The target was a Sel1 repeat-containing protein from Stenotrophomonas, possibly a single domain of it.

Target sequence: MNLPTQMTTVFERLLNDGQITAALEHIRAHLDSDSGEAVFLAAHLSISGETSEVFEEHSIRQLRAAAAKSYAPAILQLGMRYLFGDSVEIDVARAATCFKSAAEAGYPPAMYEYGLALLHGKGVKQARTEARAWIRRAAEGGDETAQEFVLAYGLMHAGD

The binder was a 119-residue nanobody, numbered sequentially along its chain rather than by an antibody scheme.

Starting design: QVQLVESGGGLVQAGGSLRLSCAASGYTGIIMGNGWYRQAPGKERELVAGIRSSSGSTYYADSVKGRFTISRDNAKNTVYLQMNSLKPEDTAVYYCAAKSLLQPNKRYWGQGTQVTVSS

The two are predicted to dock like this:
């Protein structure tokens, strides 16, 4: 499975309710089966007594593991880390490759990020027509940022 | 769910300043970034300013560059919009939004705060 399921929805709800132990229990059986989604969710839990440096080392390792299982949200987040240098050296070309891979897997937030990379030529050759197509697909797929981009872009060009 | 509470809206004369605040509650370790949006009467909601959690990178709409500043206080889980040199066209309802790292295709929204700039 390379896209989020109800596991993610329930996990986030439990975290928002302050139920960290219940959130971990919710994914535990899927961690035992090495699910990419479960590994990705676990990457966001800090362990009691852990320094932020130790947490970041574990988190990036789990993100890489989930991405290796083709879990698109993990691939996207890894790409964002390469784009901004979060616990890795900045590598805009690798960021764009990650965005493309997650976008091709059908993940609307990644379609938006890949579209932006193409629009601005960041880590990939600028391709404005392709960029707009990816952003439209992200919007059709339910990405709210992409939906607002399409409306704003359309309004800016409506008088052309 | 993550809850966002805005404050700081009000009435102000043109040329004046306001500072909007957006306090987040819930498990904030999964917040990817925050944005301020506004919706003026008869217009569509537009992104005004954004800030990414990890890098602190910011975005500003052209209409507010140089006048508005977005910032974040990590200790308080609060994002601010400092609005200077206000103009009547800045009159709108201002909304805070946040994106989750886990479900970034959707956003959490605050209730909105009214900003009115009189001439």
């Amino acid at each position: 499975m390379n896209l989020p399921t109800q596991m993610t929805t329930v996990f986030e709800r439990l975290l928002n309710d302050g139920q960290i132990t219940a959130a971990l229990e919710h994914i535990r059986a899927h961690l035992d089966s090495d699910s990419g989604e479960a590994v990705f969710l676990a990457a966001h839990l800090s362990i009691s007594g852990e320094t932020s440096e130790v947490f970041e080392e574990h988190s990036i390792r789990q993100l890489r593991a989930a991405a290796a299982k083709s879990y698109a949200p993990a691939i996207l987040q890894l790409g964002m880390r390469y784009l901004f240098g979060d616990s890795v050296e900045i590598d805009v070309a690798r960021a764009a490759t990650c965005f493309k891979s997650a976008a091709e897997a059908g993940y609307p937030p990644a379609m938006y990020e890949y579209g932006l990379a193409l629009l601005h030529g960041k880590g990939v050759k600028q391709a404005r027509t392709e960029a707009r197509a990816w952003i439209r697909r992200a919007a059709e797929g339910g990405d709210e940022t992409a939906q607002e981009f399409v409306l704003a872009y359309g309004l800016m060009h409506a008088g052309d | 769910q993550v809850q966002l509470v805005e404050s700081g809206g009000g009435l102000v004369q043109a040329g004046g300043s306001l500072r909007l605040s957006c306090a987040a509650s819930g498990y904030t370790g999964i917040i990817m970034g925050n944005g301020w949006y506004r919706q003026a009467p008869g217009k569509e909601r537009e992104l005004v300013a954004g800030i990414r959690s990890s890098s602190g990178s910011t975005y500003y709409a052209d209409s507010v560059k140089g006048r508005f500043t977005i910032s974040r206080d990590n200790a308080k889980n609060t994002v601010y919009l400092q609005m200077n040199s206000l103009k009547p066209e800045d009159t709108a309802v201002y909304y805070c939004a946040a994106k989750s790292l886990l479900q970034p295709n959707k956003r959490y929204w605050g209730q909105g705060t009214q900003v009115t700039v009189s001439s």

The site was mostly helical, running from a patch around target E12, L15 and H44, past F84 and P109, to an acidic stretch that included D143, E144 and E148. In the starting design, the nanobody's CDR1 lay near target L15, CDR2 met F84, and CDR3 reached from T8 across to E148.

All structures and binding outcomes here were computed predictions, not measurements. Each mutant was made from, and compared with, the best design up to that point, called the incumbent.

With I30S in CDR1 and L101I in CDR3, the modelled interface deteriorated sharply. Binder I30 had rested against target E12 and H44, and L101 against H44. The mutant could not be placed reliably, so its contacts were unknown. Serine offers much less nonpolar surface and isoleucine branches nearer the backbone than leucine, but neither mutation could be blamed alone.

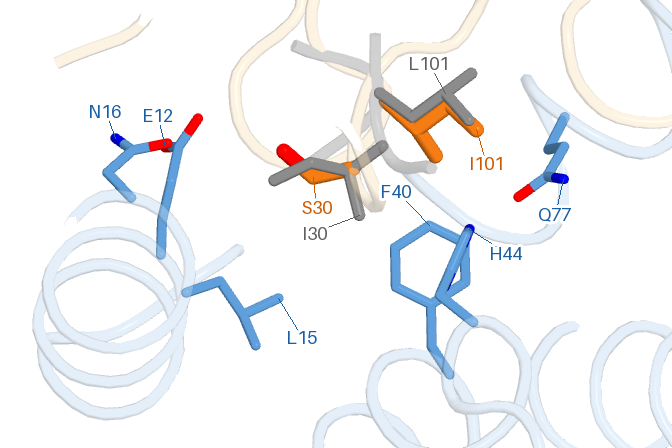
I30S and L101I near target E12, L15, H44 and Q77, with old side chains gray, new ones orange and target residues blue. Here and below, any dashes link polar atoms that lie close in one sampled model; the description keeps to bonds found in a majority of the models.

R107G, in CDR3, was predicted to weaken binding greatly. The arginine had formed salt bridges with target E144 and E148, lain against E144 and hydrogen-bonded to its backbone. No dependable pose emerged for the mutant. Glycine removes the whole side chain and loosens the backbone, so the result did not single out charge as the cause.

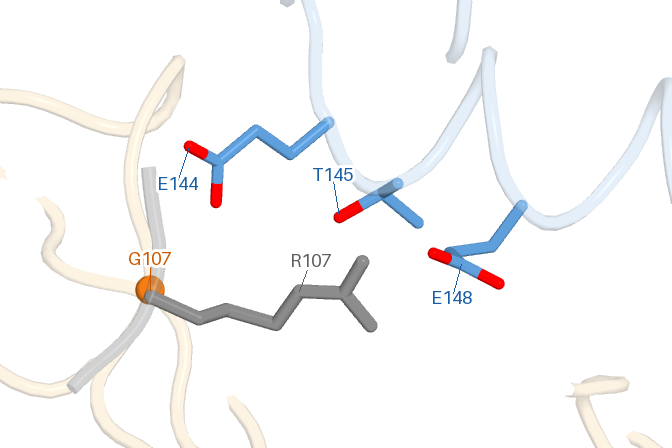
R107G with target E144, T145 and E148.

The CDR3 mutant Q103L was a poorer predicted binder. Glutamine had touched target T8 and hydrogen-bonded to E12, while the leucine version had no well-defined placement. Leucine is similar in size but cannot donate a side-chain hydrogen bond, which may have left the target carboxylate short of a partner.

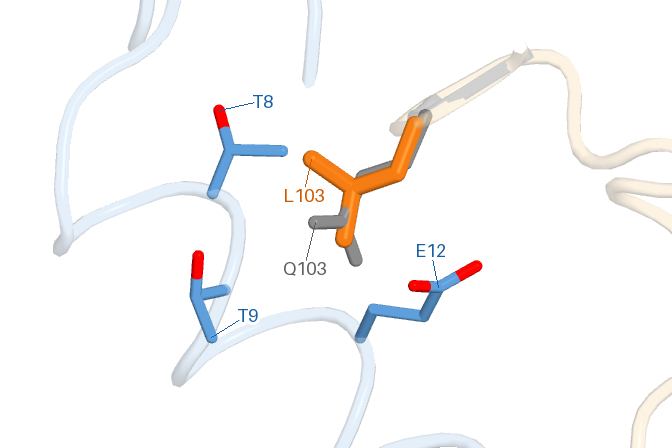
Q103L with target T8, T9 and E12.

R52Q in CDR2 brought a predicted loss. Binder R52 had lain against target F84 and formed a salt bridge with E113, and without it the pose became uncertain. Glutamine is shorter and neutral, so it plausibly offered less surface to the aromatic ring as well as giving up the ion pair.

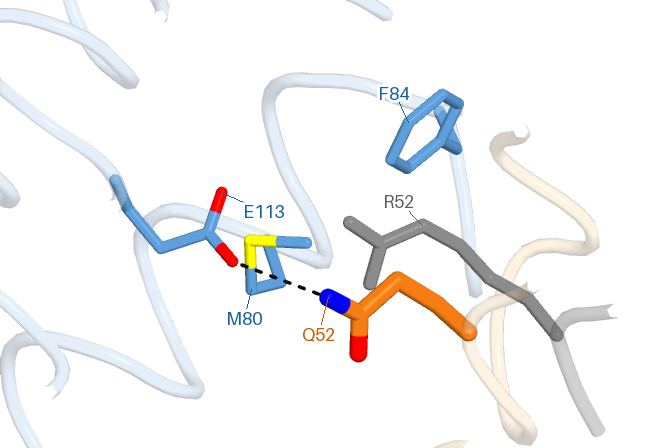
R52Q with target M80, F84 and E113.

G29R, in CDR1, was predicted to strengthen binding greatly. Glycine had made no stable contact, whereas arginine reached target F55, whose ring suits a long side chain with a flat guanidinium end. Elsewhere, binder Y27 gained a hydrogen bond to the backbone of target S46, R52 met target L116 and K106 met target E12, while binder S55 left F84. The gain probably reflected both the new contact and this wider settling. G29R was carried forward.

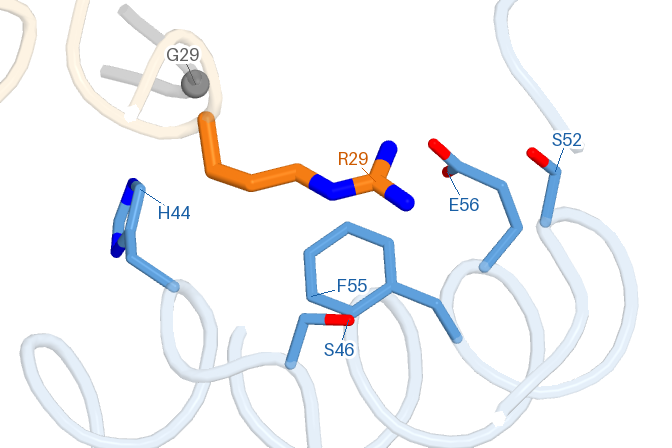
G29R with target H44, S46, S52, F55 and E56.

After L102Y in CDR3, the modelled interface deteriorated badly. Leucine had sat in a pocket formed by target F11, E12, F40, L41 and H44, and the mutant could not be positioned with any certainty. The longer, rigid tyrosine, with its polar tip, was probably a poor match for a largely nonpolar space that leucine already filled.

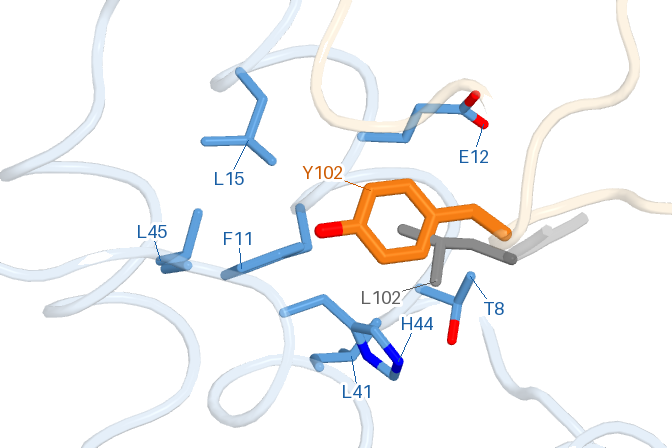
L102Y with nearby target residues including F11, E12, L41 and H44.

Next door, L101H gave a poorer predicted binder. The leucine had only grazed target F40, H44 and Q77, and histidine made fuller contact with H44 and Q77. The pose shifted, however: binder R52 traded target L116 for F84, N105 gained contacts with target D143 and E144, and Q103 lost its hold on target T9. Fitting the ring may have cost more elsewhere than it earned locally.

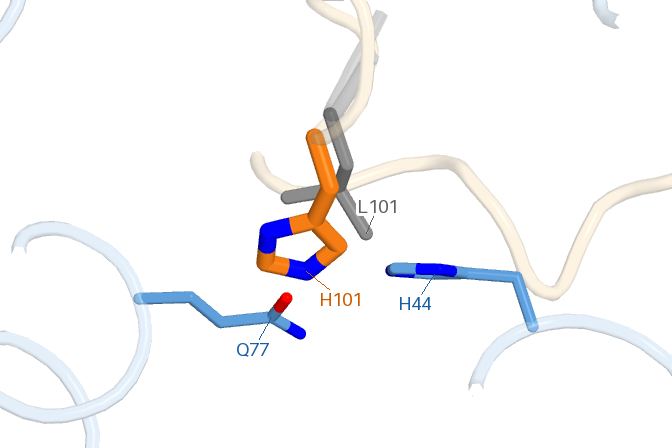
L101H with target H44 and Q77.

Together, the CDR3 mutations Q103H and R107H produced a large predicted loss. Binder H103 kept the hydrogen bond to target E12 but not the one to T9. At position 107, a salt bridge with target E148 and a hydrogen bond to T145 gave way to packing and a hydrogen bond with E144. The pose moved and binder N105 lost its contacts with E144. The two histidines' effects could not be separated.

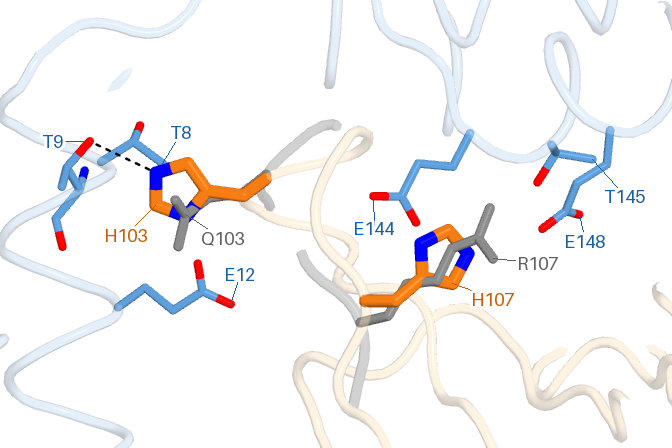
Q103H and R107H with target T8, T9, E12, E144, T145 and E148.

Combining I30V and N34G in CDR1 with K106R in CDR3 was predicted to weaken binding. Isoleucine had nestled against target E12 and L15, which the shorter valine only brushed. Position 34 lost a faint contact with target T145, and position 106 exchanged target E12 for a marginal touch on E144. Binder N105 also lost hydrogen bonds to the backbone of target G142 and E144. The interface seemed to loosen in several places, with no single mutation clearly responsible.

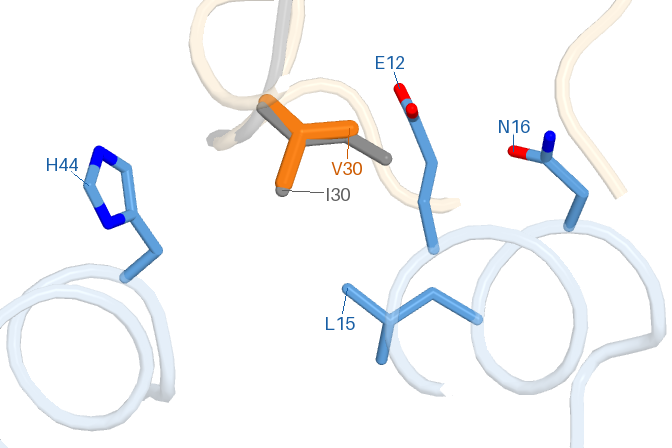
I30V with target E12, L15, N16 and H44.

Y27F, in CDR1, was a much poorer predicted binder. Phenylalanine still lay against target L15 and I20, but the hydrogen bonds to the backbone of target H44 and S46 disappeared. Since the mutation removed only a hydroxyl, those bonds appeared to be an important anchor that ring packing could not replace.

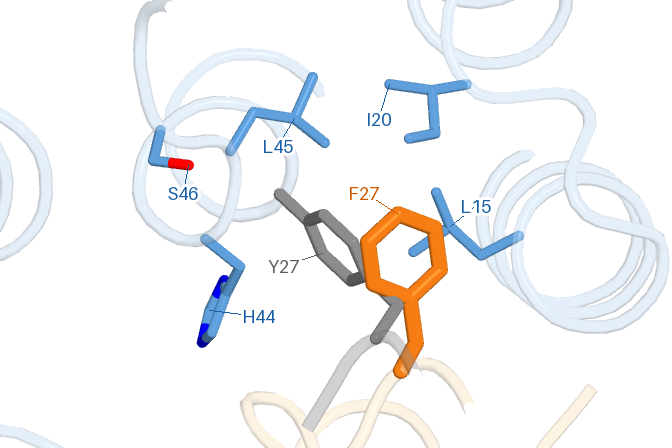
Y27F with target L15, I20, H44, L45 and S46.

With R107L in CDR3, the modelled interface improved. Arginine's salt bridge to target E148 and hydrogen bond to T145 were replaced by leucine lying along E144, with a hydrogen bond to that residue from the binder backbone. The pose shifted, and binder Y27, R29 and I30 gained contacts with target N16, S46 and H44 respectively, although links including the salt bridge from binder R52 to target E113 were lost. Set beside the glycine result, this suggested that position 107 needed a well-fitting side chain more than a positive charge. This mutant became the incumbent.

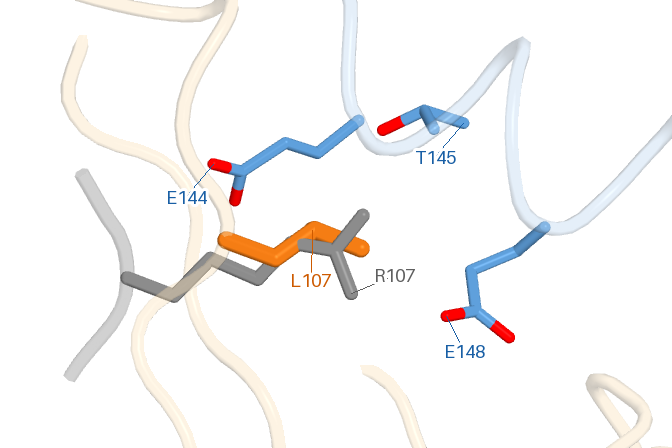
R107L with target E144, T145 and E148.

P104A, in CDR3, led to a large predicted loss. Alanine kept proline's contact with target P109 and added a hydrogen bond from its backbone to target Y107, so the local contacts did not explain the outcome. Farther away, some contacts formed, but binder Y27, I30 and Q103 lost links to target N16, H44 and T9 respectively. Proline's rigidity may have been holding the loop in shape.

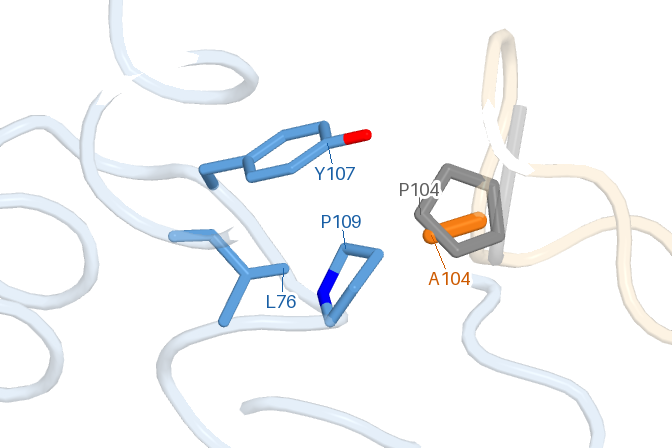
P104A with target L76, Y107 and P109.

For Y27L in CDR1, the modelled interface deteriorated severely. Tyrosine had covered target L15 and I20 and hydrogen-bonded with N16 and the backbone of H44 and S46. The mutant had no trustworthy pose. Leucine, like phenylalanine, lacks the hydroxyl, and it gives up the ring too, so a hydrophobic side chain alone seemed insufficient here.

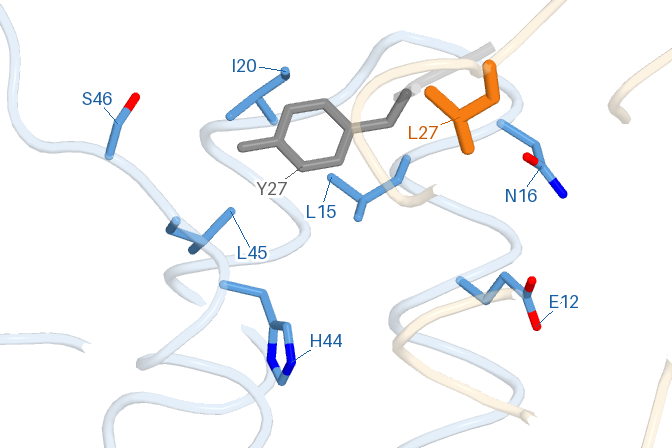
Y27L with nearby target residues including L15, N16, I20, H44 and S46.

S55G and Y59A in CDR2, combined with L102E in CDR3, were predicted to weaken binding drastically. Binder S55 had only skimmed target F84 and D86, and Y59 had no lasting contact, nor did their replacements. The nanobody took a different pose, with E102 near the like charge of target E12. Swapping the pocket-filling leucine for a carboxylate was the likeliest cause, though it was not tested alone.

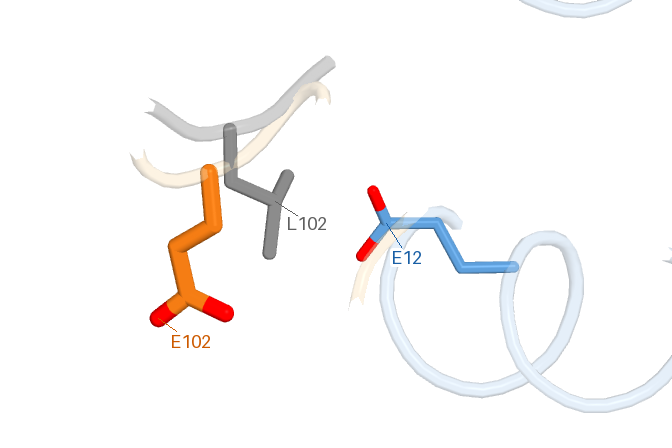
L102E with target E12, the old binder laid onto the new pose.

The CDR1 mutant I30K was a far poorer predicted binder. Isoleucine had lain against target E12 and H44, but lysine found no stable partner, even though E12 might have offered a salt bridge. Binder Y27 also lost contacts with target N16, I20 and H44. Position 30 apparently served as a nonpolar support that helped seat CDR1.

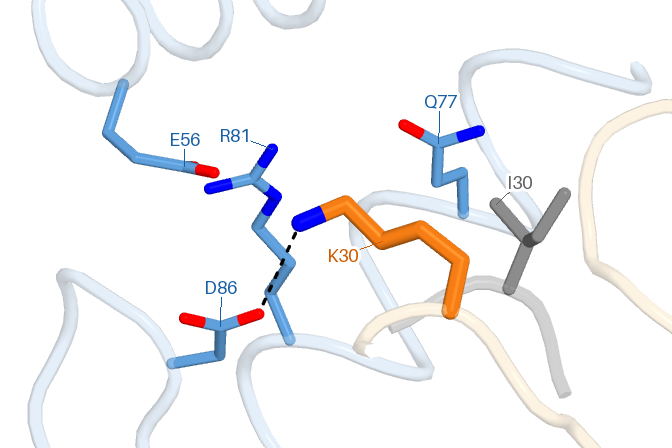
I30K with target E56, Q77, R81 and D86, the old binder laid onto the new pose.

A large predicted loss followed K99T in CDR3. Lysine had made only glancing contact with target E113 and T145, and threonine retained the one with T145. Binder R52 regained its salt bridge to E113, but the CDR1 contacts that had arrived with R107L were lost. Lysine's charge may have suited the acidic surroundings, though its direct contacts hardly accounted for so large an effect.

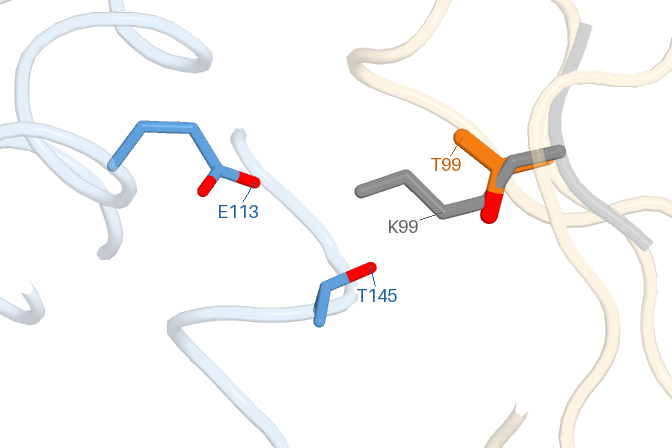
K99T with target E113 and T145.

I30L in CDR1, paired with N105S in CDR3, yielded a predicted gain. Leucine kept the contacts with target E12 and H44 and added L15. The smaller serine gave up asparagine's contact with target P109 but settled against D143 and hydrogen-bonded to it, preserving the backbone-to-backbone bond with E144. Binder S54 lost a hydrogen bond to target D86. Either mutation could have supplied the gain, and both were carried forward.

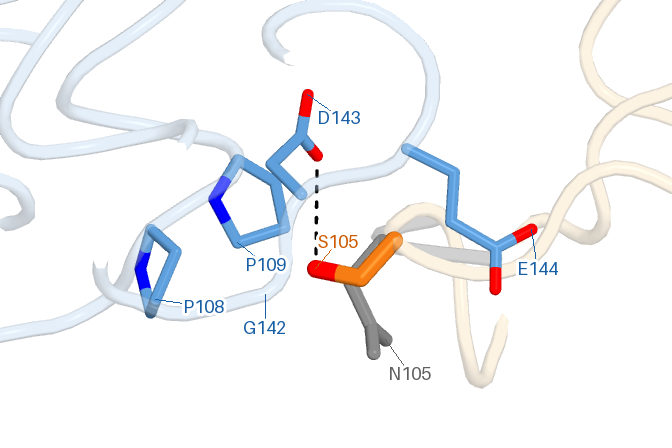
N105S with target P108, P109, G142, D143 and E144.

R52W in CDR2, with L101V and Y108A in CDR3, made a better predicted binder. Tryptophan lost arginine's salt bridge to target E113 but still covered M80 and F84, a nonpolar surface well suited to an indole ring. Valine stayed against target H44 and Q77 without leucine's backbone hydrogen bond to Q77, and alanine dropped tyrosine's faint contact with target E12. Binder framework residue E44 also reached target L151. The credit could not be divided, and all three mutations were kept.

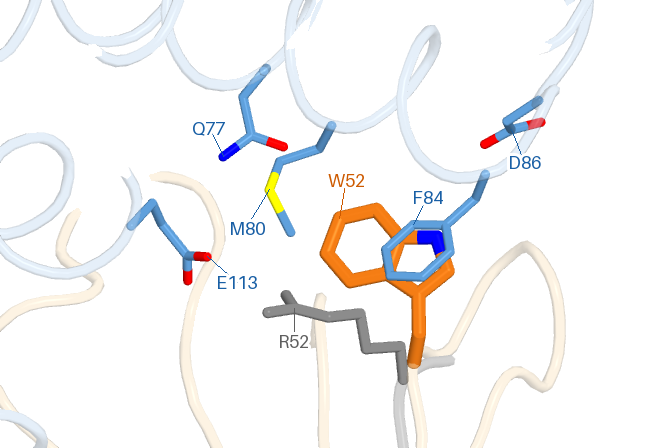
R52W with target Q77, M80, F84, D86 and E113.

This mutant was the best design overall, carrying G29R, I30L, R52W, L101V, N105S, R107L and Y108A. It was a far better predicted binder than the starting design, and its interface was modelled with confidence.

Final design: QVQLVESGGGLVQAGGSLRLSCAASGYTRLIMGNGWYRQAPGKERELVAGIWSSSGSTYYADSVKGRFTISRDNAKNTVYLQMNSLKPEDTAVYYCAAKSVLQPSKLAWGQGTQVTVSS

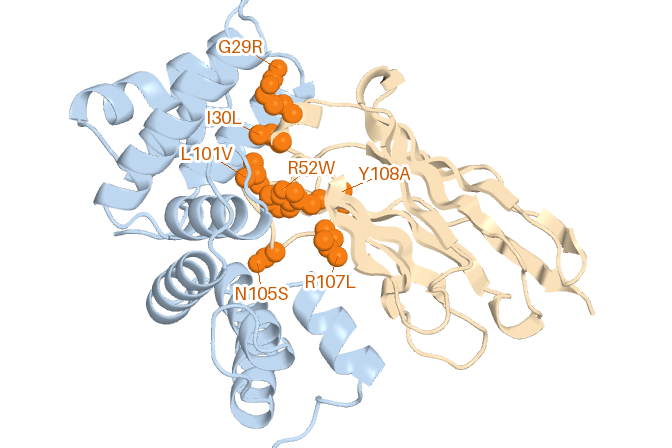
The final complex, with the target pale blue, the binder pale orange and the side chains that differ from the start as orange spheres.

The predictions favored a binder anchored around target H44. Binder position 102 called for leucine in the pocket lined by target F11, F40 and L41, and position 27 for tyrosine, with its ring against target L15 and I20 and its hydroxyl available to the target backbone. Arginine at 29 reached target F55 and gave the largest predicted gain, while leucine or isoleucine suited position 30. Along CDR3, the models preferred lysine at 99, glutamine at 103 to hydrogen-bond with target E12, proline at 104, and leucine at 107 against target E144. Tryptophan at 52 over target M80 and F84, valine at 101 and serine at 105 fitted well, but were supported only in combination with other mutations.

The predictions argued against tyrosine or an acid at binder position 102, losing the hydroxyl at 27, lysine at 30, histidine at 101, glutamine at 52, leucine at 103, and shortening the side chain to threonine at 99, alanine at 104 or glycine at 107. Although the site was rich in acidic residues, the salt bridges from positions 52 and 107 appeared dispensable when a well-fitting nonpolar side chain took the arginine's place.